The target is a histidine phosphatase family protein from Chloroflexota.

Target sequence: MLKVKIKKDIFEHMLEELYLIRHAAPDRSIKTPYNIHPGPPLTSDGRQEALQTAVWLQDRGIEHLFASPFERTRETADIIVDWLAMPFTYINTLREGAPGETMDQIRARMAGLFAQLDNGLLRRVVLISHGAPIRALLQHTTQDRIDLSTHNYDSGNNTPTSGVWHGIRDVTSWSWELAFHPVRELV

Starting nanobody (VHH) sequence: EVQLVESGGGVVQPGGSLRLSCAASGFTISDSFMYWYRQAAGIERELIASIGVGDVTAYVDSVKGRFTISRDNSENTMYLQMNSLRAEDTGLYYCATLDGEWGSSTGVWGQGTLVTVSS

Here is the predicted structure of the unmutated complex.
């Protein structure tokens, strides 16, 4: 049996849009390691952030939602899929960077997931994940041309909690916008 | 070594059914996205069905409702149940997976199994 390269220019790409969502605000008072499963749960403020994101996602033709199995991403996904009345799938590839895992390793697994989705038949997909995996995918899909220098949240994360990067396919690359950032009402 | 072997093709009348099998070795199918393609004479291969992690399935419109992709993890085998077959379904059917290389530059194909729908 011969290995054959899959020639993407032979197939019409079905993946048109990606929504990359960082989990909502986690409870930082709990002494659970952030980078070891399950991690901390959401705060009540985090749950309200997730609801804002769910409302923003309405009527966008999303076909499937994949989520990291960590507690904070699970809770974010639960709120979103309850609001949208749709199922979701856990996929371990979306997990937080593990102790000792390099950014190159994170990028490799995120690039692999992207390739599998891009070779499939889904057009509009939500991925609920964490800062480092999201950054890796933003960089991968733009061949490192995306400018993240103006995006600094939570002391160094490129994505705010429950924030949404909306990506649209542009020929052989992707255009990204941080299209939603939940706001907290003061007082 | 990753290998895929298709089987189950044959000659069938319009309206008939076939079940194709894709036996996998060298990797665990439950952790992978897998695909069925078909190729009619004189045209390029087309993706017709996919099954992802968590058994998320998708189909092109021309087969939706007639074909069902599935897998049996204990047998490390993927299936395509084809019902209500039509003459335009005639072609060579391939299963495929990506071997995990970055950017989908490398895939693994089976040899194909021929389906002929004719009266």

Every structure and outcome described here is a computational prediction, and none rests on a binding measurement.

## Mutant 1

The binder mutations p.Phe33Leu + p.Ser104Val alter CDR1 and CDR3. In the starting design, Phe33 lies against target Leu113, Gln116 and Leu117, while Ser104 only grazes target Ala115. The mutant underperforms the start in silico by a wide margin, so the start remains the current lead. No reliable binding arrangement emerges. Leucine may cover this helical patch less fully than an aromatic ring, but the two mutations cannot be judged separately.

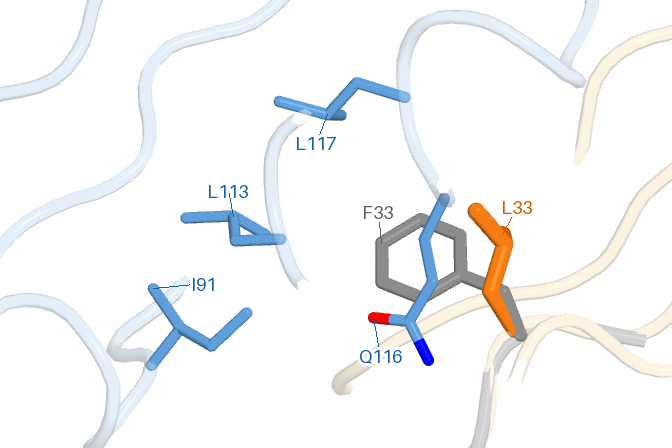
Binder p.Phe33Leu is overlaid on the starting pose, with the old side chain in gray, the new one in orange, and target Ile91, Leu113, Gln116 and Leu117 in blue. Dashes in these pictures mark polar contacts in a single prediction; only those that persist from model to model count as bonds in the text.

## Mutant 2

In binder CDR3, p.Leu98Tyr replaces a leucine that rests on target Ala115 and Gln116. This mutant underperforms the current lead in silico and is set aside. Its placement is too uncertain to assign contacts. The longer, rigid phenol side chain plausibly fits poorly where leucine sits close to the target helix.

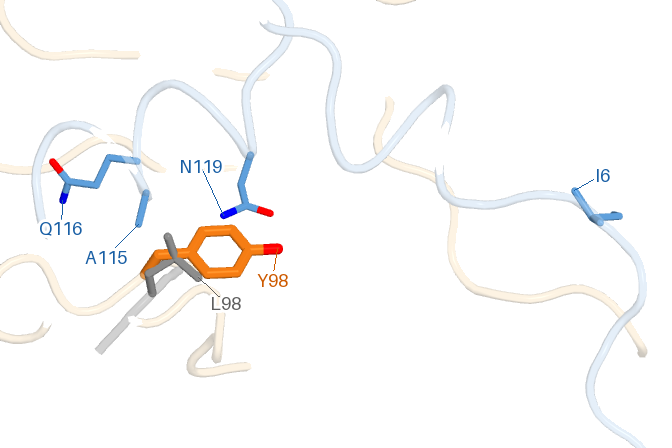
Binder p.Leu98Tyr is shown with target Ile6, Ala115, Gln116 and Asn119.

## Mutant 3

The pair p.Phe33Gln + p.Val108Tyr changes the binder ring that covers target Leu113, Gln116 and Leu117, along with a CDR3 valine that brushes target Val4. In silico, it greatly underperforms the current lead, and neither mutation is kept. No dependable complex is predicted. A polar amide is probably a poor partner for two leucines, although the added bulk at binder position 108 could also contribute.

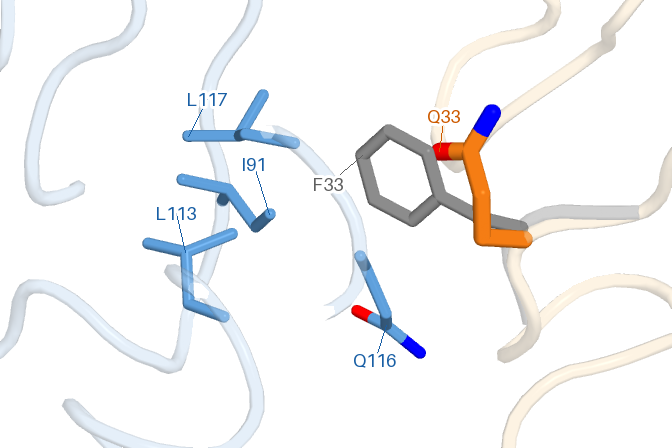
Binder p.Phe33Gln is superimposed on the starting pose beside target Ile91, Leu113, Gln116 and Leu117.

## Mutant 4

The mutation p.Ser32Asn lengthens a binder CDR1 residue in marginal contact with target Gln116. The mutant performs about as well as the current lead in silico and is not adopted. Asn32 forms a hydrogen bond to target Gln116, but the binder shifts and its Phe33 loses contact with target Leu113. The polar gain and the hydrophobic loss may roughly cancel.

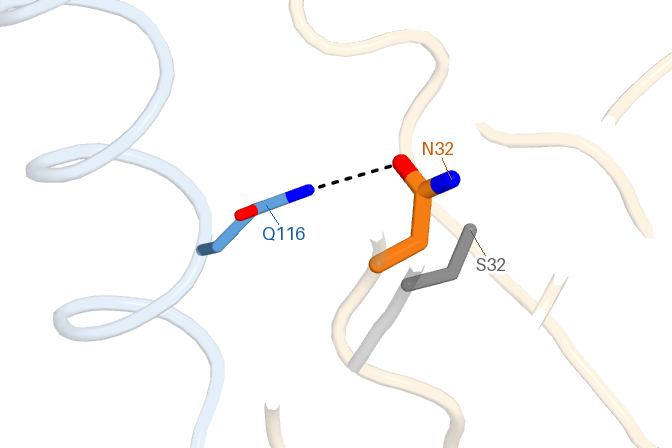
Binder p.Ser32Asn appears next to target Gln116.

## Mutant 5

With p.Tyr35Ile + p.Leu98Val, two binder side chains become smaller and β-branched. Tyr35, in CDR1, hydrogen-bonds to the backbone of target Gln116 and leans on target Asn119, while Leu98 meets target Ala115 and Gln116. The combination underperforms the current lead severely in silico and is dropped. Its contacts cannot be established. Isoleucine has no hydroxyl to make the hydrogen bond, and valine has less reach than leucine, so either or both could be responsible.

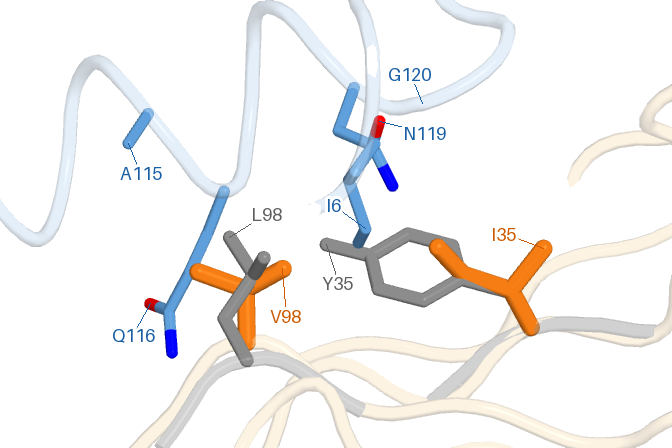
Binder p.Tyr35Ile + p.Leu98Val is overlaid on the starting pose with target Ile6, Ala115, Gln116, Asn119 and Gly120.

## Mutant 6

In binder CDR2, p.Val56Ala trims a valine nestled against target His64, Phe66 and Thr89. The alanine mutant underperforms in silico, leaving the current lead unchanged. No well-defined pose is obtained. Removing two methyl groups likely leaves the rings of target His64 and Phe66, both strand residues, less well covered.

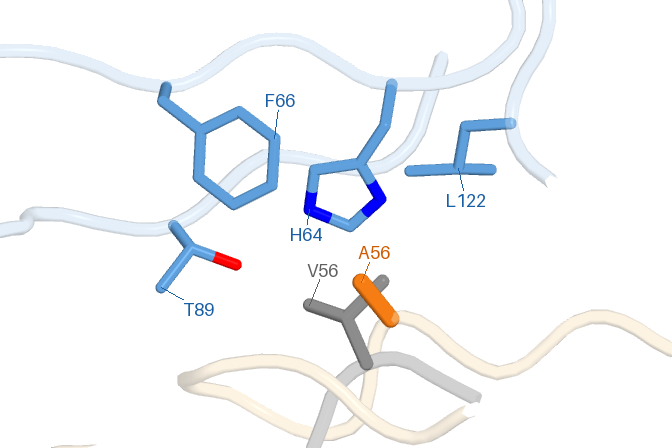
Binder p.Val56Ala is drawn with target His64, Phe66, Thr89 and Leu122.

## Mutant 7

The single mutation p.Tyr35Thr replaces the binder tyrosine that contacts target Asn119 and hydrogen-bonds to the target Gln116 backbone. By a large margin, the mutant underperforms the current lead in silico, and it is not retained. Its position on the target is unresolved. Threonine keeps a hydroxyl but holds it much nearer the main chain, which suggests that the reach and surface of the ring matter here.

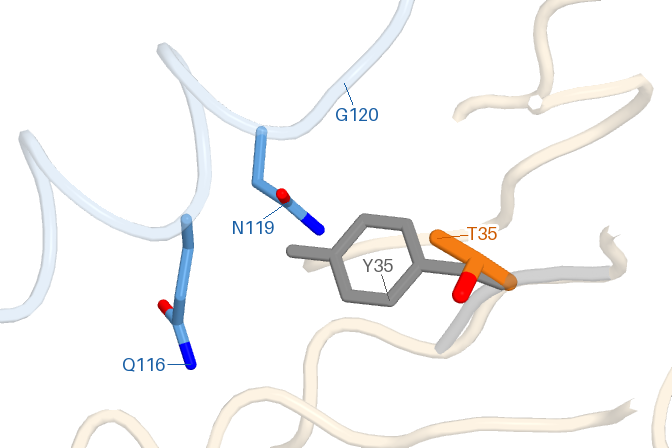
Binder p.Tyr35Thr is placed on the starting pose near target Gln116, Asn119 and Gly120.

## Mutant 8

Two binder CDR3 glycines acquire side chains in p.Gly103Val + p.Gly107Glu. Gly103 skims target Ala111, and Gly107 lightly touches target Val4, Lys5 and Ile6. Relative to the current lead, the pair underperforms in silico and is discarded. The prediction gives no trustworthy contacts. Glycine allows backbone angles that other residues disfavor, so the loop may be distorted, or the new negative charge may be unsuitable.

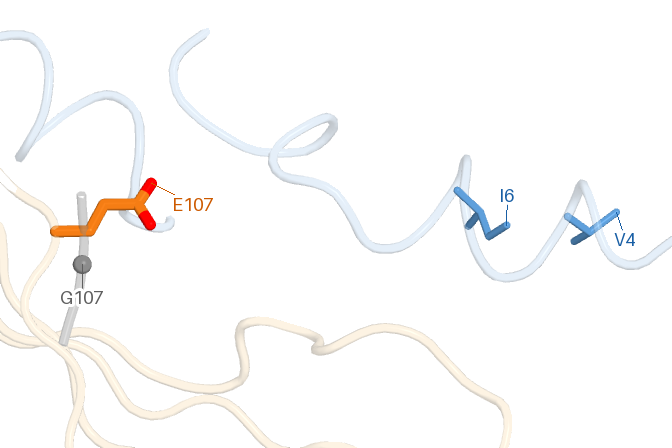
Binder p.Gly107Glu is shown beside target Val4 and Ile6.

## Mutant 9

The mutations p.Val53Asn + p.Val108Ile affect a binder CDR2 valine seated on target Ile91 and the CDR3 valine at the edge of target Val4. This mutant heavily underperforms the current lead in silico and goes no further. It has no clear docking geometry. Placing a polar amide against isoleucine seems the likelier cause, since the other exchange is conservative, but neither is tested alone.

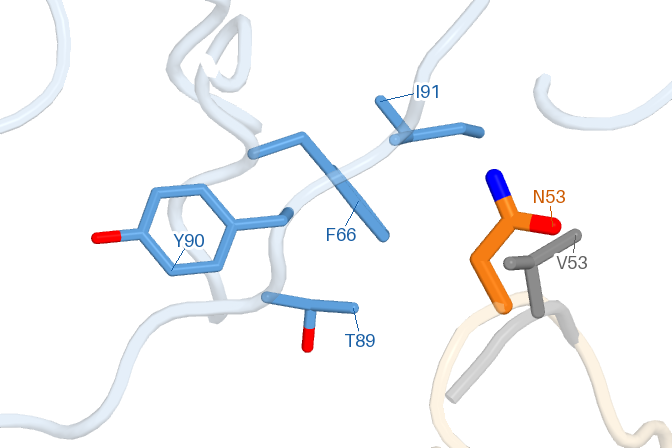
Binder p.Val53Asn is superimposed on the starting pose with target Phe66, Thr89, Tyr90 and Ile91.

## Mutant 10

With p.Ser32Leu, a hydrophobic side chain replaces the binder serine that just reaches target Gln116. In silico, the mutant falls far behind, underperforming the current lead, and Ser32 stays. No reliable contacts can be described. Because the similarly sized asparagine is tolerated, the trouble may lie in leucine's shape or its inability to hydrogen-bond with the target glutamine.

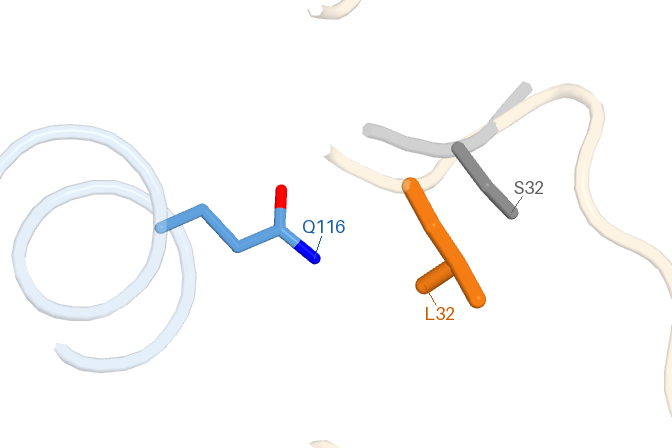
Binder p.Ser32Leu is drawn with target Gln116.

## Mutant 11

The mutation p.Phe33Thr removes the binder ring from target Leu113, Gln116 and Leu117, with no accompanying change. The result greatly underperforms the current lead in silico, so Phe33 is kept. The bound arrangement is uncertain. Together with the leucine and glutamine double mutants, this suggests that the patch needs a broad hydrophobic surface that smaller or more polar residues cannot supply.

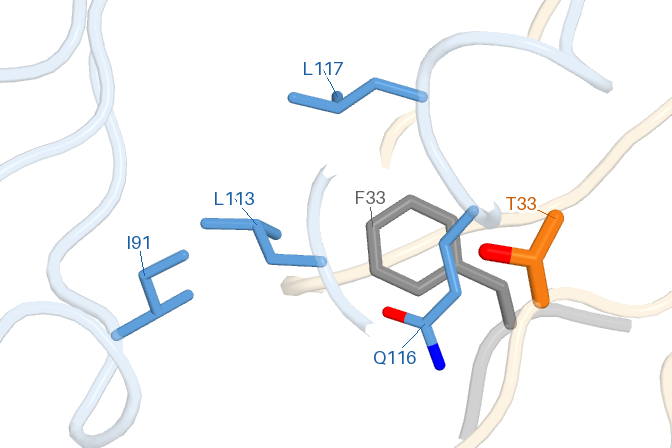
Binder p.Phe33Thr appears with target Ile91, Leu113, Gln116 and Leu117.

## Mutant 12

In binder CDR3, p.Gly100Val adds a side chain where glycine makes no consistent target contact. The mutant outperforms the current lead in silico by a wide margin and takes its place. Val100 settles against target Gly112 and Gln116. Three other binder residues also gain contacts: Phe33 with target Ile91, Tyr35 with target Gly120, and Leu98 with target Asn119. Target Gly112 has no side chain, so valine plausibly fills the space above it and helps seat the rest of the interface.

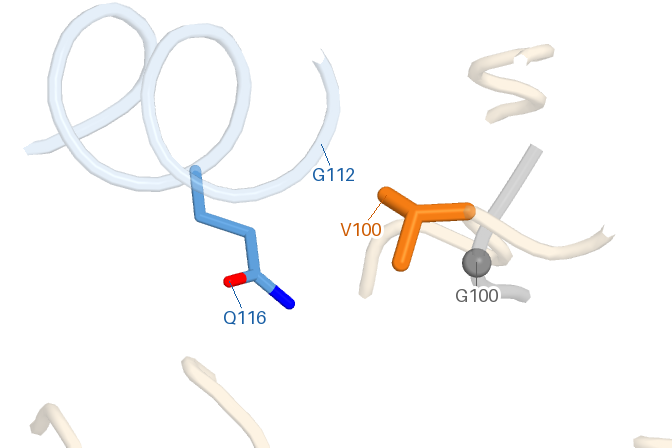
Binder p.Gly100Val is shown with target Gly112 and Gln116.

## Mutant 13

On the Val100 background, p.Ser50Thr + p.Trp102Gly changes binder CDR2 and CDR3. Ser50 makes only glancing contact with target Gly120 and Leu121, and Trp102 has no persistent target partner. Outperforming the current lead in silico, this mutant carries both mutations forward. Thr50 now presses against target Gly120 and Leu121, Gly102 grazes target Ala108, and binder Tyr35 gives up its contact with target Gly120. Threonine's extra methyl may improve the fit to this target loop, and removing tryptophan may relax CDR3, but their shares of the gain are unknown.

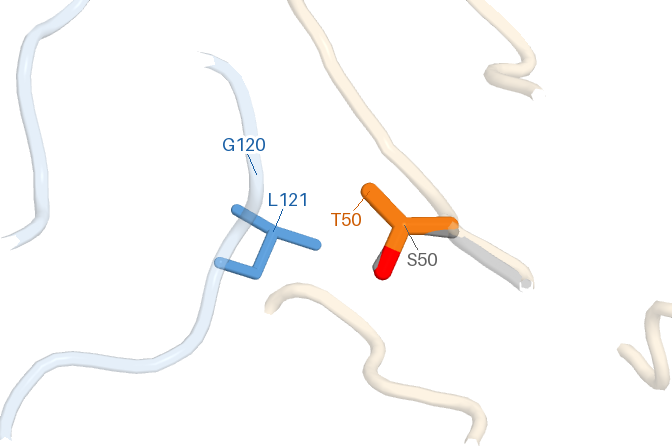
Binder p.Ser50Thr appears beside target Gly120 and Leu121.

## Mutant 14

The mutation p.Gly107Lys introduces a long, positively charged side chain at a binder CDR3 position that has no lasting target contact in the current lead. In silico, the mutant outperforms that design and becomes the current lead. The pose shifts, and Lys107 hydrogen-bonds to target Asn119. Lysine's length and flexibility probably let it deliver a hydrogen-bond donor from the rim of the interface, though the shift may also contribute.

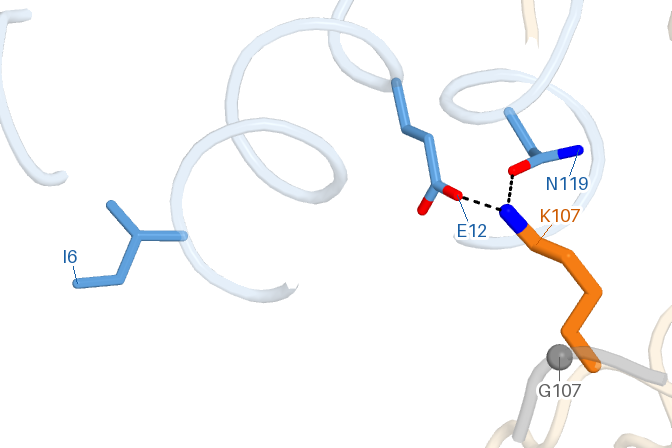
Binder p.Gly107Lys is drawn with target Ile6, Glu12 and Asn119.

## Mutant 15

With p.Lys107Glu, the charge is reversed on the binder residue that hydrogen-bonds to target Asn119. The glutamate mutant underperforms the current lead in silico, and lysine is retained. Glu107 lacks the bond and only brushes target Lys8. A shorter side chain whose carboxylate cannot donate a hydrogen bond appears unable to stand in for lysine. Mutant 8, which also contains Glu107, is consistent with this reading, although it carries a second mutation.

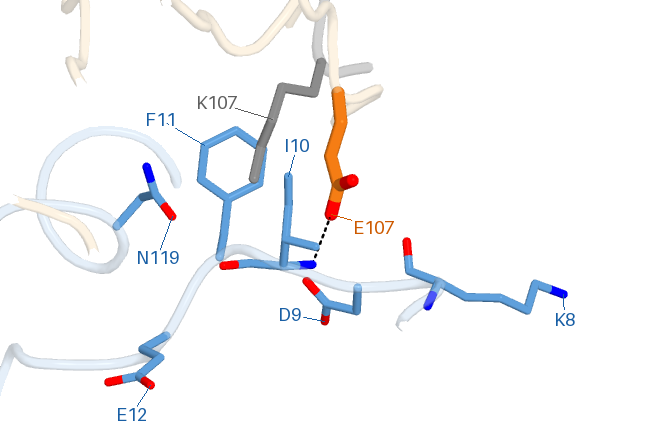
Binder p.Lys107Glu is shown with target Lys8, Asp9, Ile10, Phe11, Glu12 and Asn119.

## Final design and interface preferences

The best design overall is mutant 14, which carries p.Ser50Thr + p.Gly100Val + p.Trp102Gly + p.Gly107Lys. It far outperforms the starting nanobody in silico, and its interface is predicted with confidence.

Final sequence: EVQLVESGGGVVQPGGSLRLSCAASGFTISDSFMYWYRQAAGIERELIATIGVGDVTAYVDSVKGRFTISRDNSENTMYLQMNSLRAEDTGLYYCATLDVEGGSSTKVWGQGTLVTVSS

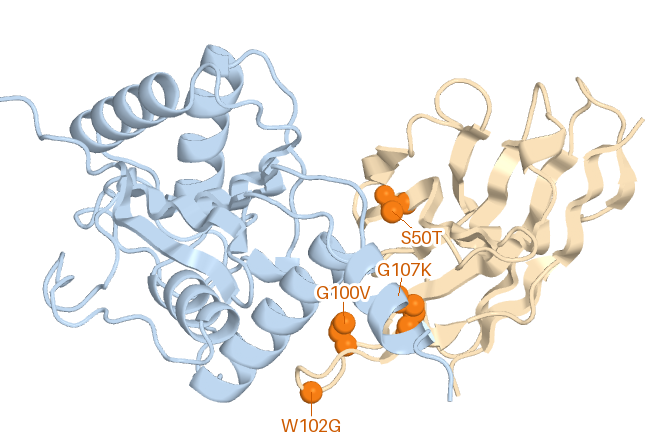
The final complex shows the target in pale blue and the binder in pale orange, with side chains that differ from the start as orange spheres.

The predictions favor a binder that covers the target's helical surface from Gly112 to Asn119 with closely fitted hydrophobic side chains. An aromatic Phe33 spans target Ile91, Leu113, Gln116 and Leu117, an aliphatic Leu98 meets target Ala115, Gln116 and Asn119, and a compact Val100 covers target Gly112. On one flank, binder Val53 rests on target Ile91, and binder Val56 on target His64, Phe66 and Thr89. Binder Leu47, Thr50, Ala58 and Val60 gather around target Leu121 in the adjoining loop.

The modelled polar contacts come from long side chains that can donate hydrogen bonds. Binder Tyr35 reaches the backbone of target Gln116, while binder Lys107 and framework Tyr37 both engage target Asn119.

In the binder, single mutations argue against threonine at positions 33 and 35, alanine at 56, tyrosine at 98, leucine at 32, and glutamate in place of lysine at 107. A polar residue at 53 is also suspect, on paired evidence only. Overall, the predictions favor keeping the aromatic residues at 33 and 35 and adding compact packing and a far-reaching donor around them.